Sequence changes in a nanobody modelled against a bacterial UBP-type domain

The surface covered by the binder lay on a bacterial UBP-type domain-containing protein, of which the sequence studied may be a single domain. It consisted mostly of loops and strands and mixed charged and polar side chains with aromatic and aliphatic ones. The binder was a nanobody (VHH) of 124 residues, with three binding loops, CDR1 to CDR3. All structures and binding outcomes came from computed predictions of the interface, not from measurement.

Target sequence: MSQSLCEHLLDVDNVVTSKTHVCEECVKTNGEWVHLRVCQTCGATLCCDDSPSQHMTKHFHATGHPVIASAEPGERWLWCNKDEIMAQY

Starting nanobody sequence: EVQLVESGGGLVQPGGSLRLSCAASGFRSFKYFPIGWVRRAPGKGEELVARINIRGGKTSYADSVKGRFTISADISKNTAYLQMNSLRVEDTAVYYCAKAEAPGGSGVYLIIYWGQGTLVTVSS

Predicted starting complex, target first:
């Protein structure tokens, strides 16, 4: 992994994967999503910014949890919303 | 395995038009695949010139190409297109089809997968 100097990314030991495989907020309203992300702090599975509701970004603003992972098959990347840096694993 | 295959590049005179195609495969649902076109001119960095969120029908363009380039997609063919009109010499570049993710809310895009590229040369 070619990491930038981001403390939040360095703190991720084992990448948390989605347990639900749905956007946990969208399902409450029968909403749709484009792609899923997993919060690396609390494990929430929420929809990406191309989705109508953008629940993962709302989650970041509400909690300050900085790092997400893609929950899409075959994708192995992390993103830090605070430092705006990605890492592949 | 995700694969993106570009085609349609070539030599064209200034003021001309060209249509690039990107055939995509190896993913679950093309309509949710955020497609972008990135160009790399000699000695220059990468520029995301167009992006489409297929599901929402939303498009965005770099200021350098607004009004001249149009991105579109045909879901039934798993293919994205870049219509390039009123071409200028400075549009000369290798054009790549890419999965262009929006990882956060800041307007920053990550280029996750790249094609091999197709060369567009605009010259007299």
């Amino acid at each position: 992994m070619s990491q930038s100097l981001c403390e939040h990314l360095l703190d991720v030991d084992n990448v948390v994967t989605s347990k639900t495989h749905v956007c946990e907020e969208c399902v409450k309203t029968n909403g749709e999503w484009v792609h899923l992300r997993v919060c690396q702090t609390c494990g929430a599975t929420l929809c990406c910014d191309d989705s109508p509701s953008q629940h993962m970004t709302k989650h970041f603003h509400a909690t300050g949890h900085p790092v997400i992972a893609s929950a899409e098959p075959g994708e192995r990347w992390l993103w830090c919303n605070k430092d705006e840096i990605m890492a592949q694993y | 395995e995700v694969q993106l295959v570009e085609s349609g590049g070539g030599l064209v005179q200034p003021g001309g038009s060209l249509r690039l195609s990107c055939a995509a495969s190896g993913f679950r649902s093309f309509k949710y695949f955020p497609i972008g076109w990135v160009r790399r001119a000699p000695g220059k960095g990468e520029e995301l010139v167009a992006r489409i969120n297929i599901r929402g029908g939303k498009t965005s363009y770099a200021d350098s190409v607004k009004g001249r380039f149009t991105i579109s997609a045909d879901i039934s063919k798993n293919t994205a297109y870049l219509q390039m009109n009123s071409l200028r010499v400075e549009d000369t570049a290798v054009y790549y089809c890419a999965k262009a993710e929006a990882p956060g809310g800041s307007g920053v895009y990550l280029i996750i997968y790249w094609g091999q590229g197709t060369l567009v040369t605009v010259s007299s």

Residues were numbered sequentially along each chain, not by an antibody scheme. All changes were made in the binder, and each design derived from the best one up to that point, called the parent sequence.

The first design carried R55F in CDR2. Arg55 had no assignable contacts, because the starting nanobody could not be placed reliably on the target. Predicted affinity was higher, and the change was kept. In the resulting complex, Phe55 rested against target Glu32, Val34 and Pro52. The valine and proline offered a small nonpolar patch, which probably suited an aromatic ring better than a flexible, charged arginine.

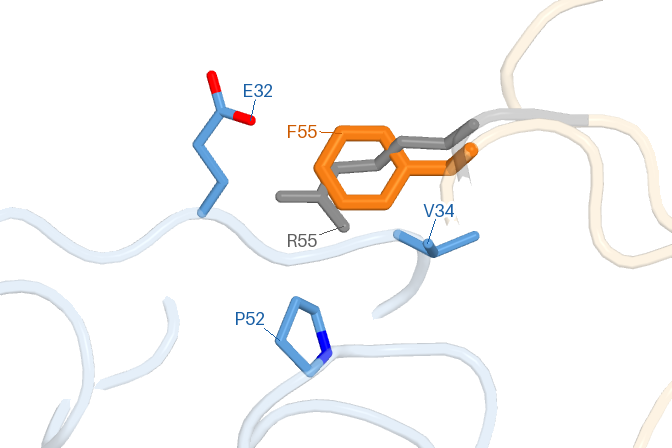
R55F is shown with target Glu32, Val34 and Pro52, with the old side chain in gray, the new one in orange and target residues in blue. Throughout, dashed lines are the polar contacts of just the one model drawn; only those that persist from model to model count as bonds in the text.

The next design combined G56I in CDR2 with E101Q in CDR3. Gly56 had made no consistent contact. Glu101 had hydrogen-bonded to target His35, packed against Arg37 and Trp77 and formed a salt bridge with Arg37, but it also lay near the target's acidic Asp50 and Glu75. The pair raised predicted affinity and entered the parent sequence. Ile56 contacted target Pro52, and Gln101 hydrogen-bonded to target His35, Arg37 and Glu75. Binder Pro34 and Ala102 gained contacts with target Asp50, while binder Asn53 and Ile112 lost some packing. Added nonpolar contact and relief of charge repulsion were both plausible causes and could not be separated.

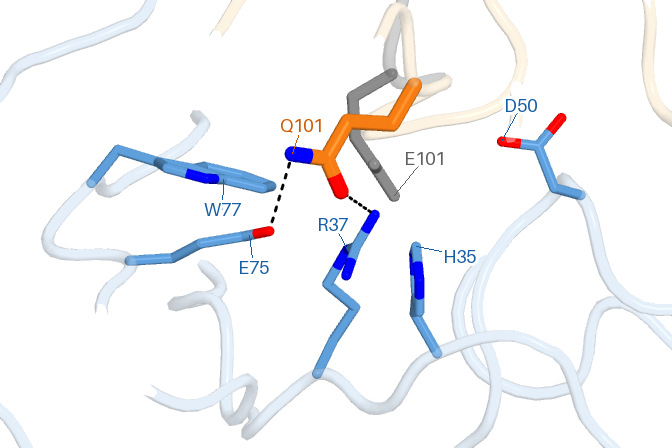
E101Q is shown with target His35, Arg37, Asp50, Glu75 and Trp77.

N53H in CDR2 was then tested with A102K and P103I in CDR3. Asn53 had hydrogen-bonded to the backbone of target Asp50. Ala102 had touched target Asp49 and made backbone hydrogen bonds to Arg37 and Asp50, and Pro103 had lain against target Trp77 and Trp79. Predicted affinity was far lower, and the changes were discarded. No reliable binding geometry remained, so the contacts could not identify a cause, although larger side chains may have crowded the region around target Asp50.

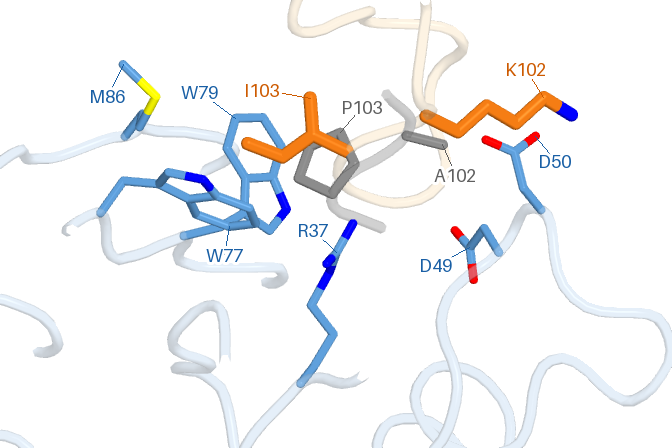
A102K and P103I are shown with target Arg37, Asp49, Asp50, Trp77, Trp79 and Met86.

A102D altered only the alanine that contacted target Arg37, Asp49 and Asp50. This design had lower predicted affinity and was not retained. Asp102 merely grazed those residues, and binder Pro34 lost contact with target Asp50. A carboxylate beside two target aspartates was probably repelled, at the expense of the backbone hydrogen bonds.

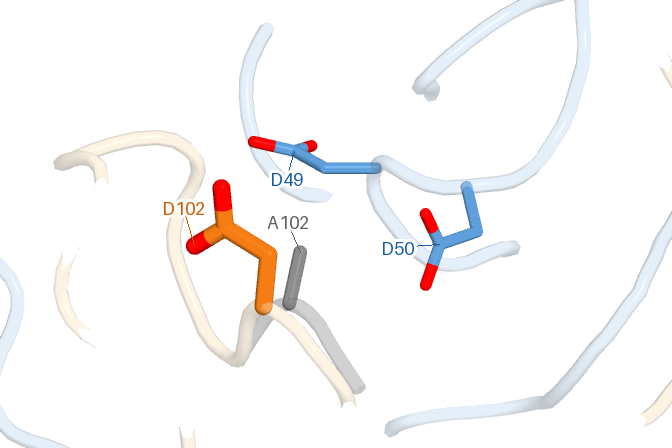
A102D is shown with target Asp49 and Asp50.

K99Y replaced a CDR3 lysine that had formed a salt bridge with target Glu75. Predicted affinity was essentially unchanged, and the parent sequence kept its lysine. Tyr99 hydrogen-bonded to target His35 and Glu75 and packed against the histidine, which apparently offset the missing salt bridge.

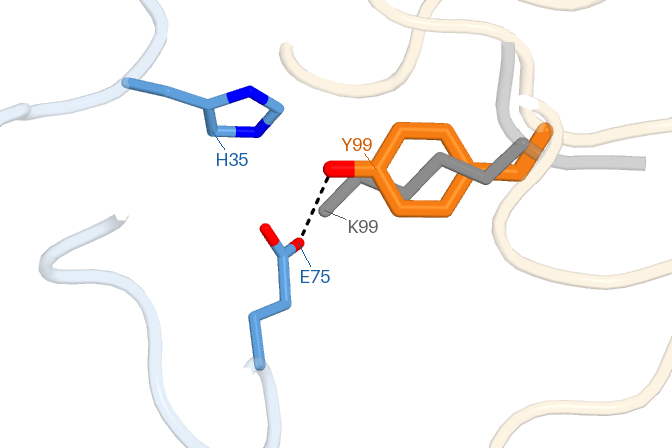
K99Y is shown with target His35 and Glu75.

P103L exchanged the proline lying against target Trp77 and Trp79. The result was a higher predicted affinity, and this design became the parent sequence. Leu103 contacted the same tryptophans, so new partners did not explain the gain. Leucine may have fitted their broad nonpolar rings more closely, or removal of the proline may have let the loop settle.

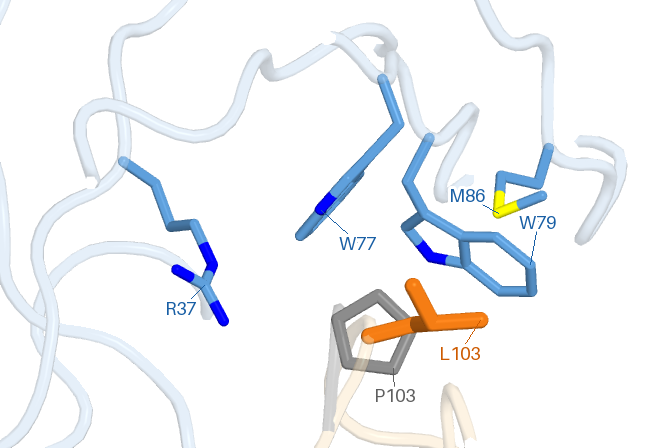
P103L is shown with target Arg37, Trp77, Trp79 and Met86.

In CDR1, P34N replaced a proline that had packed against target Asp50. Predicted affinity fell sharply, so the proline stayed. Asn34 kept the packing and added a hydrogen bond to that aspartate. However, binder Tyr32 lost its backbone hydrogen bond to target His35, and binder Arg51 and Lys99 lost their salt bridges to target Asp50 and Glu75, respectively. The rigid proline probably maintained a shape on which these other contacts depended.

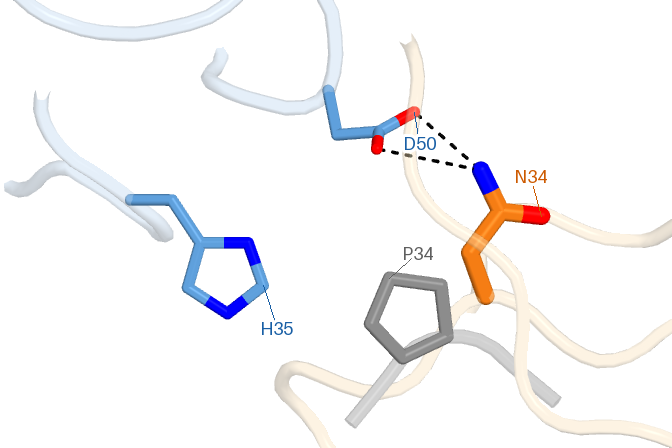
P34N is shown with target His35 and Asp50.

Another design combined Y32K in CDR1 with A102S and V108A in CDR3. Tyr32 had touched target Val34 and made a backbone hydrogen bond to His35. Ala102 had contacted target Arg37, Asp49 and Asp50, and Val108 had rested on target Trp79. Predicted affinity was higher, and all three changes were carried forward. Each new residue kept its predecessor's contacts, while Lys32 added a hydrogen bond to the backbone of target Trp33 and Ser102 added one to target Asp50. Binder Ile112 gained contact with target Glu75, whereas binder Pro34 left target Asp50 and binder Gln101 lost its bond to target His35. The new hydrogen bonds may have supplied the gain, but no change was isolated.

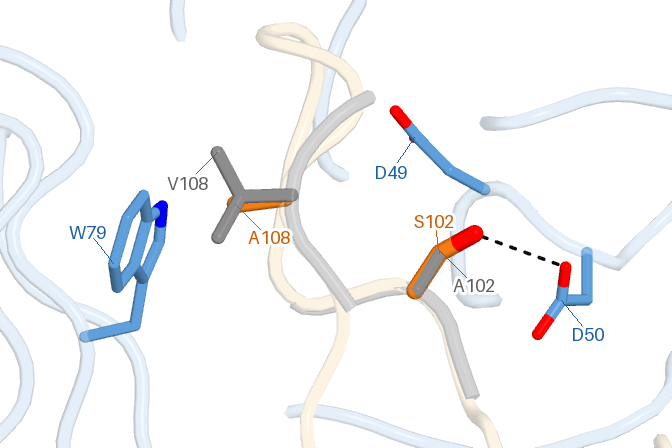
A102S and V108A are shown with target Asp49, Asp50 and Trp79.

A100G removed the methyl group of a CDR3 alanine that had only marginal contact with target Asp50. The design was rejected with a far lower predicted affinity. Gly100 made no persistent contact, and binder Lys32 lost its packing on target Val34 and its backbone bond to His35. The alanine's role was probably structural, since glycine permits more backbone motion and could have unsettled the neighbouring loops.

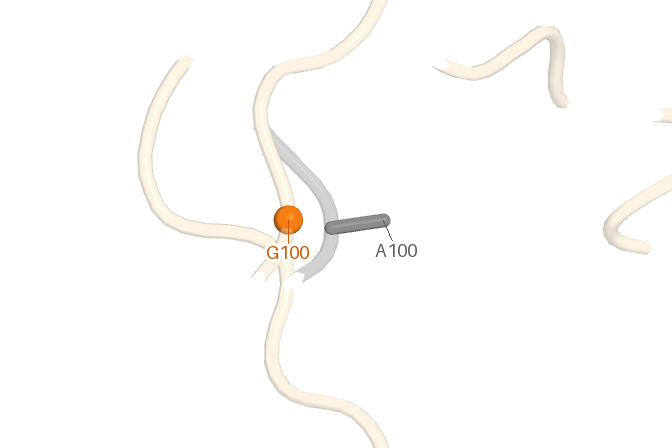
A100G is shown, with no target residue near enough to be drawn.

N53S shortened the residue that hydrogen-bonded to the backbone of target Asp50. Predicted affinity was lower, and Asn53 was retained. Ser53 still bonded to the aspartate, though no longer to its backbone. Binder Pro34, Ile56 and Gln101 gained contacts, but the backbone bond from binder Lys32 to target His35, the salt bridge from Lys99 to target Glu75 and the bond from Gln101 to target Arg37 disappeared. The shorter side chain seemed to shift the interface into a poorer arrangement.

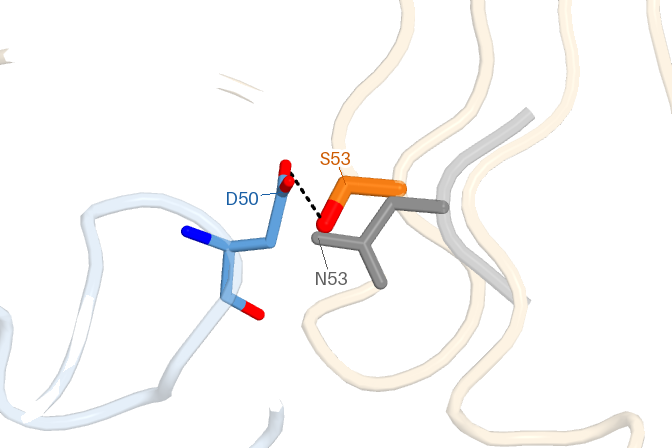
N53S is shown with target Asp50.

F33L changed a CDR1 phenylalanine that had no regular contact with the target. Predicted affinity stayed about level, and the parent sequence stood. Leu33 likewise found no lasting partner, suggesting that either nonpolar residue could fill this place in the binder.

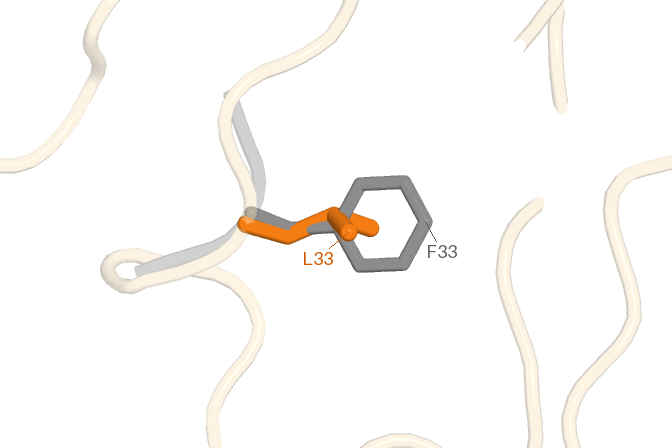
F33L is shown, with no target residue near enough to be drawn.

N53T returned to the asparagine bonded to the backbone of target Asp50. It gave a much lower predicted affinity and was dropped. Thr53 touched the aspartate without hydrogen-bonding to it. Binder Leu103 gained contact with target Met86, but Lys32 lost its backbone bond to target His35 and Ile112 left target Glu75. Together with the serine result, this suggested that asparagine had the reach and geometry to bond to the target backbone, which the shorter hydroxyl side chains lacked.

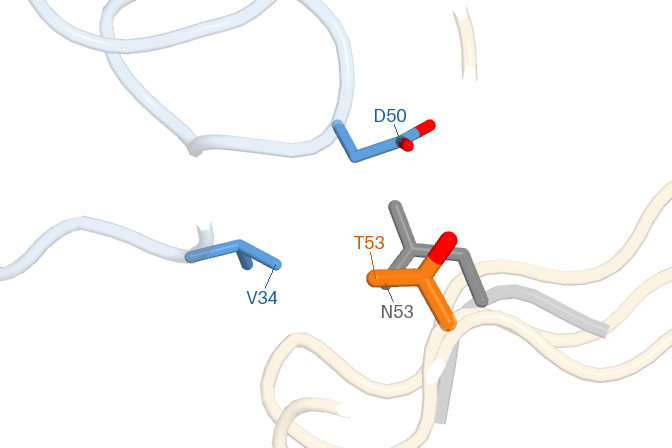
N53T is shown with target Val34 and Asp50.

S102G replaced a serine that had touched target Asp49, hydrogen-bonded to Asp50 and made backbone bonds to Arg37 and Asp50. Predicted affinity dropped steeply, and the serine was kept. Of those contacts, Gly102 preserved only the backbone bond to target Asp50. Binder Gln101 and Ser106 also lost contacts with target Glu75 and Glu84, respectively, although binder Gly104 and Leu110 gained others. A small side chain here probably both engaged the target and steadied CDR3.

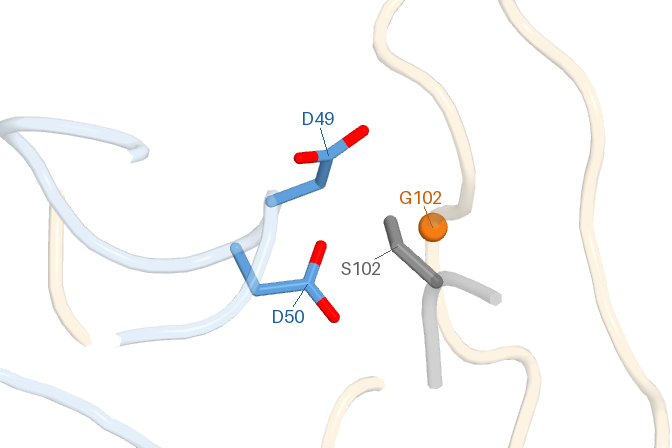
S102G is shown with target Asp49 and Asp50.

K99V exchanged the lysine paired with target Glu75. Predicted affinity was lower than for the parent sequence, which remained in place. Val99 had no stable target contact, and binder Ile112 also lost its hold on that glutamate. Because tyrosine had been tolerated, the position appeared to need a long side chain with a polar tip more than a positive charge as such.

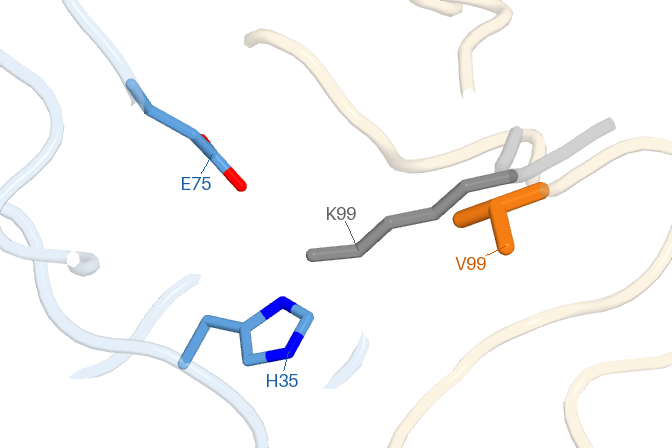
K99V is shown with target His35 and Glu75.

R51H replaced the CDR2 arginine that formed a salt bridge with target Asp50. A large fall in predicted affinity ruled the change out. His51 scarcely reached the aspartate, binder Ser102 lost its backbone bond to target Arg37, and binder Ala108 parted from target Trp79. Histidine, being shorter and mostly uncharged, probably could not stand in for an ion pair that helped position the binder.

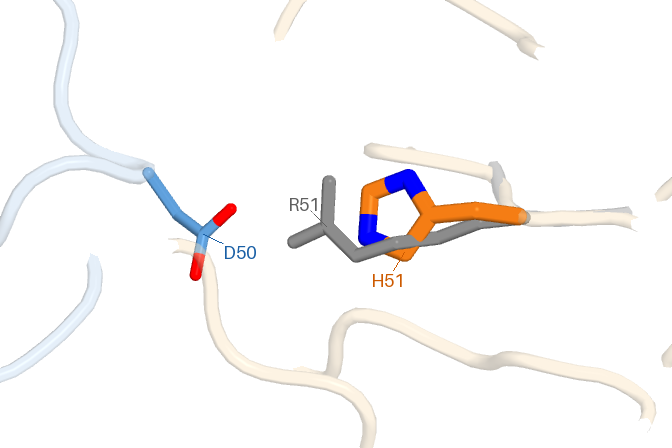
R51H is shown with target Asp50.

P34N, Q101E and G104S were applied together. In this parent sequence, Pro34 had packed against target His35, Gln101 had hydrogen-bonded to target Arg37 and Glu75, and Gly104 had brushed target Asp49, Thr57, Trp79 and Asn81. Predicted affinity was far lower, and none of the changes was kept. Asn34 bonded to target Asp50, and Ser104 made only faint contact. Glu101 bonded to target His35 and paired with Arg37, but again placed negative charge near Asp50 and Glu75. Binder Ser102 and Ala108 also lost contacts. P34N had been damaging alone and may have sufficed, with repulsion a possible further cost.

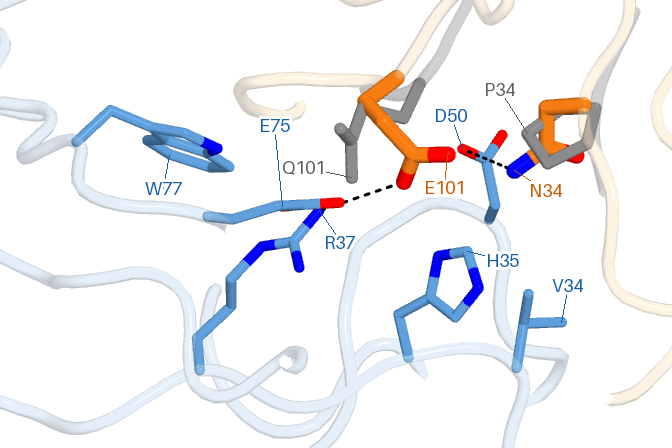
Q101E and P34N are shown with target Val34, His35, Arg37, Asp50, Glu75 and Trp77.

S106L replaced a CDR3 serine that had rested against target Glu84. The change lowered predicted affinity and was not adopted. Leu106 made no consistent contact. Binder Gly104 and Leu110 gained contacts, but Pro34 left target His35, Gln101 lost its bond to target Glu75 and Ser102 lost its backbone bond to target Arg37. A bulky nonpolar group probably suited the acidic neighbour poorly and displaced the loop.

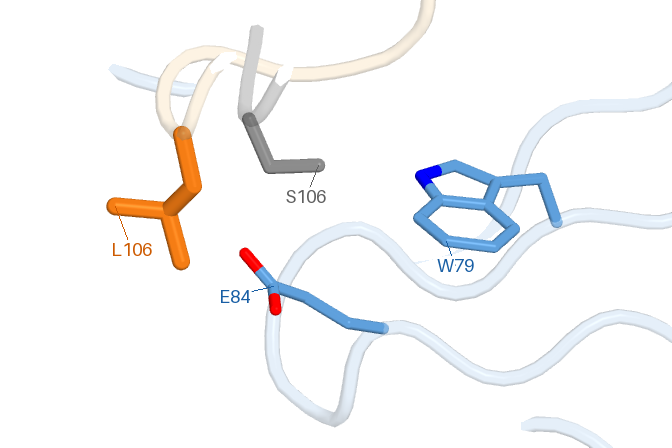
S106L is shown with target Trp79 and Glu84.

The best design overall carried Y32K, R55F, G56I, E101Q, A102S, P103L and V108A. Its predicted affinity was far higher than that of the starting nanobody, and its interface was modelled with moderate confidence.

Final nanobody sequence: EVQLVESGGGLVQPGGSLRLSCAASGFRSFKKFPIGWVRRAPGKGEELVARINIFIGKTSYADSVKGRFTISADISKNTAYLQMNSLRVEDTAVYYCAKAQSLGGSGAYLIIYWGQGTLVTVSS

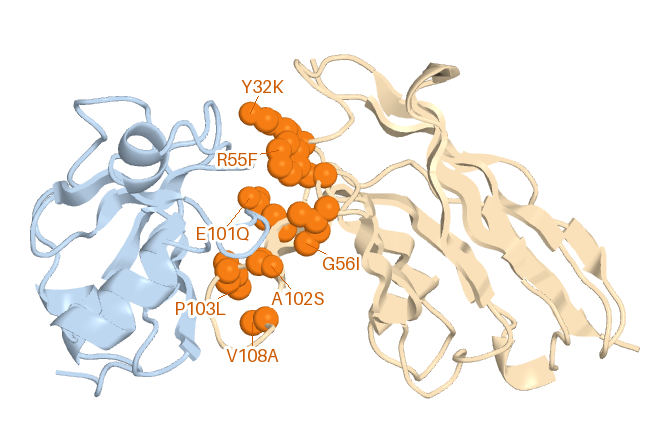
The whole final complex is shown with the target in pale blue, the binder in pale orange and the side chains that differ from the start as orange spheres.

For this target, the predictions favored a binder that met a polar centre and covered two nonpolar patches. Target Asp50 was best served by arginine at binder position 51, asparagine at 53 and a small neutral residue, serine or alanine, at 102. Target Glu75 called for a long, polar-tipped lysine or tyrosine at 99. Glutamine at 101 bridged target Arg37 and Glu75, and lysine at 32 engaged target Trp33 to His35, although both arrived with other changes. The patch at target Val34 and Pro52 favored phenylalanine at 55, accompanied by isoleucine at 56, and the patch at target Trp77 and Trp79 favored leucine at 103. Binder Pro34 and Ala100 appeared to support loop shape, and serine was preferred to leucine at 106. The predictions argued against acidic side chains beside target Asp49 and Asp50, glycine at binder position 100 or 102, asparagine at 34, and shorter side chains at 51, 53 or 99.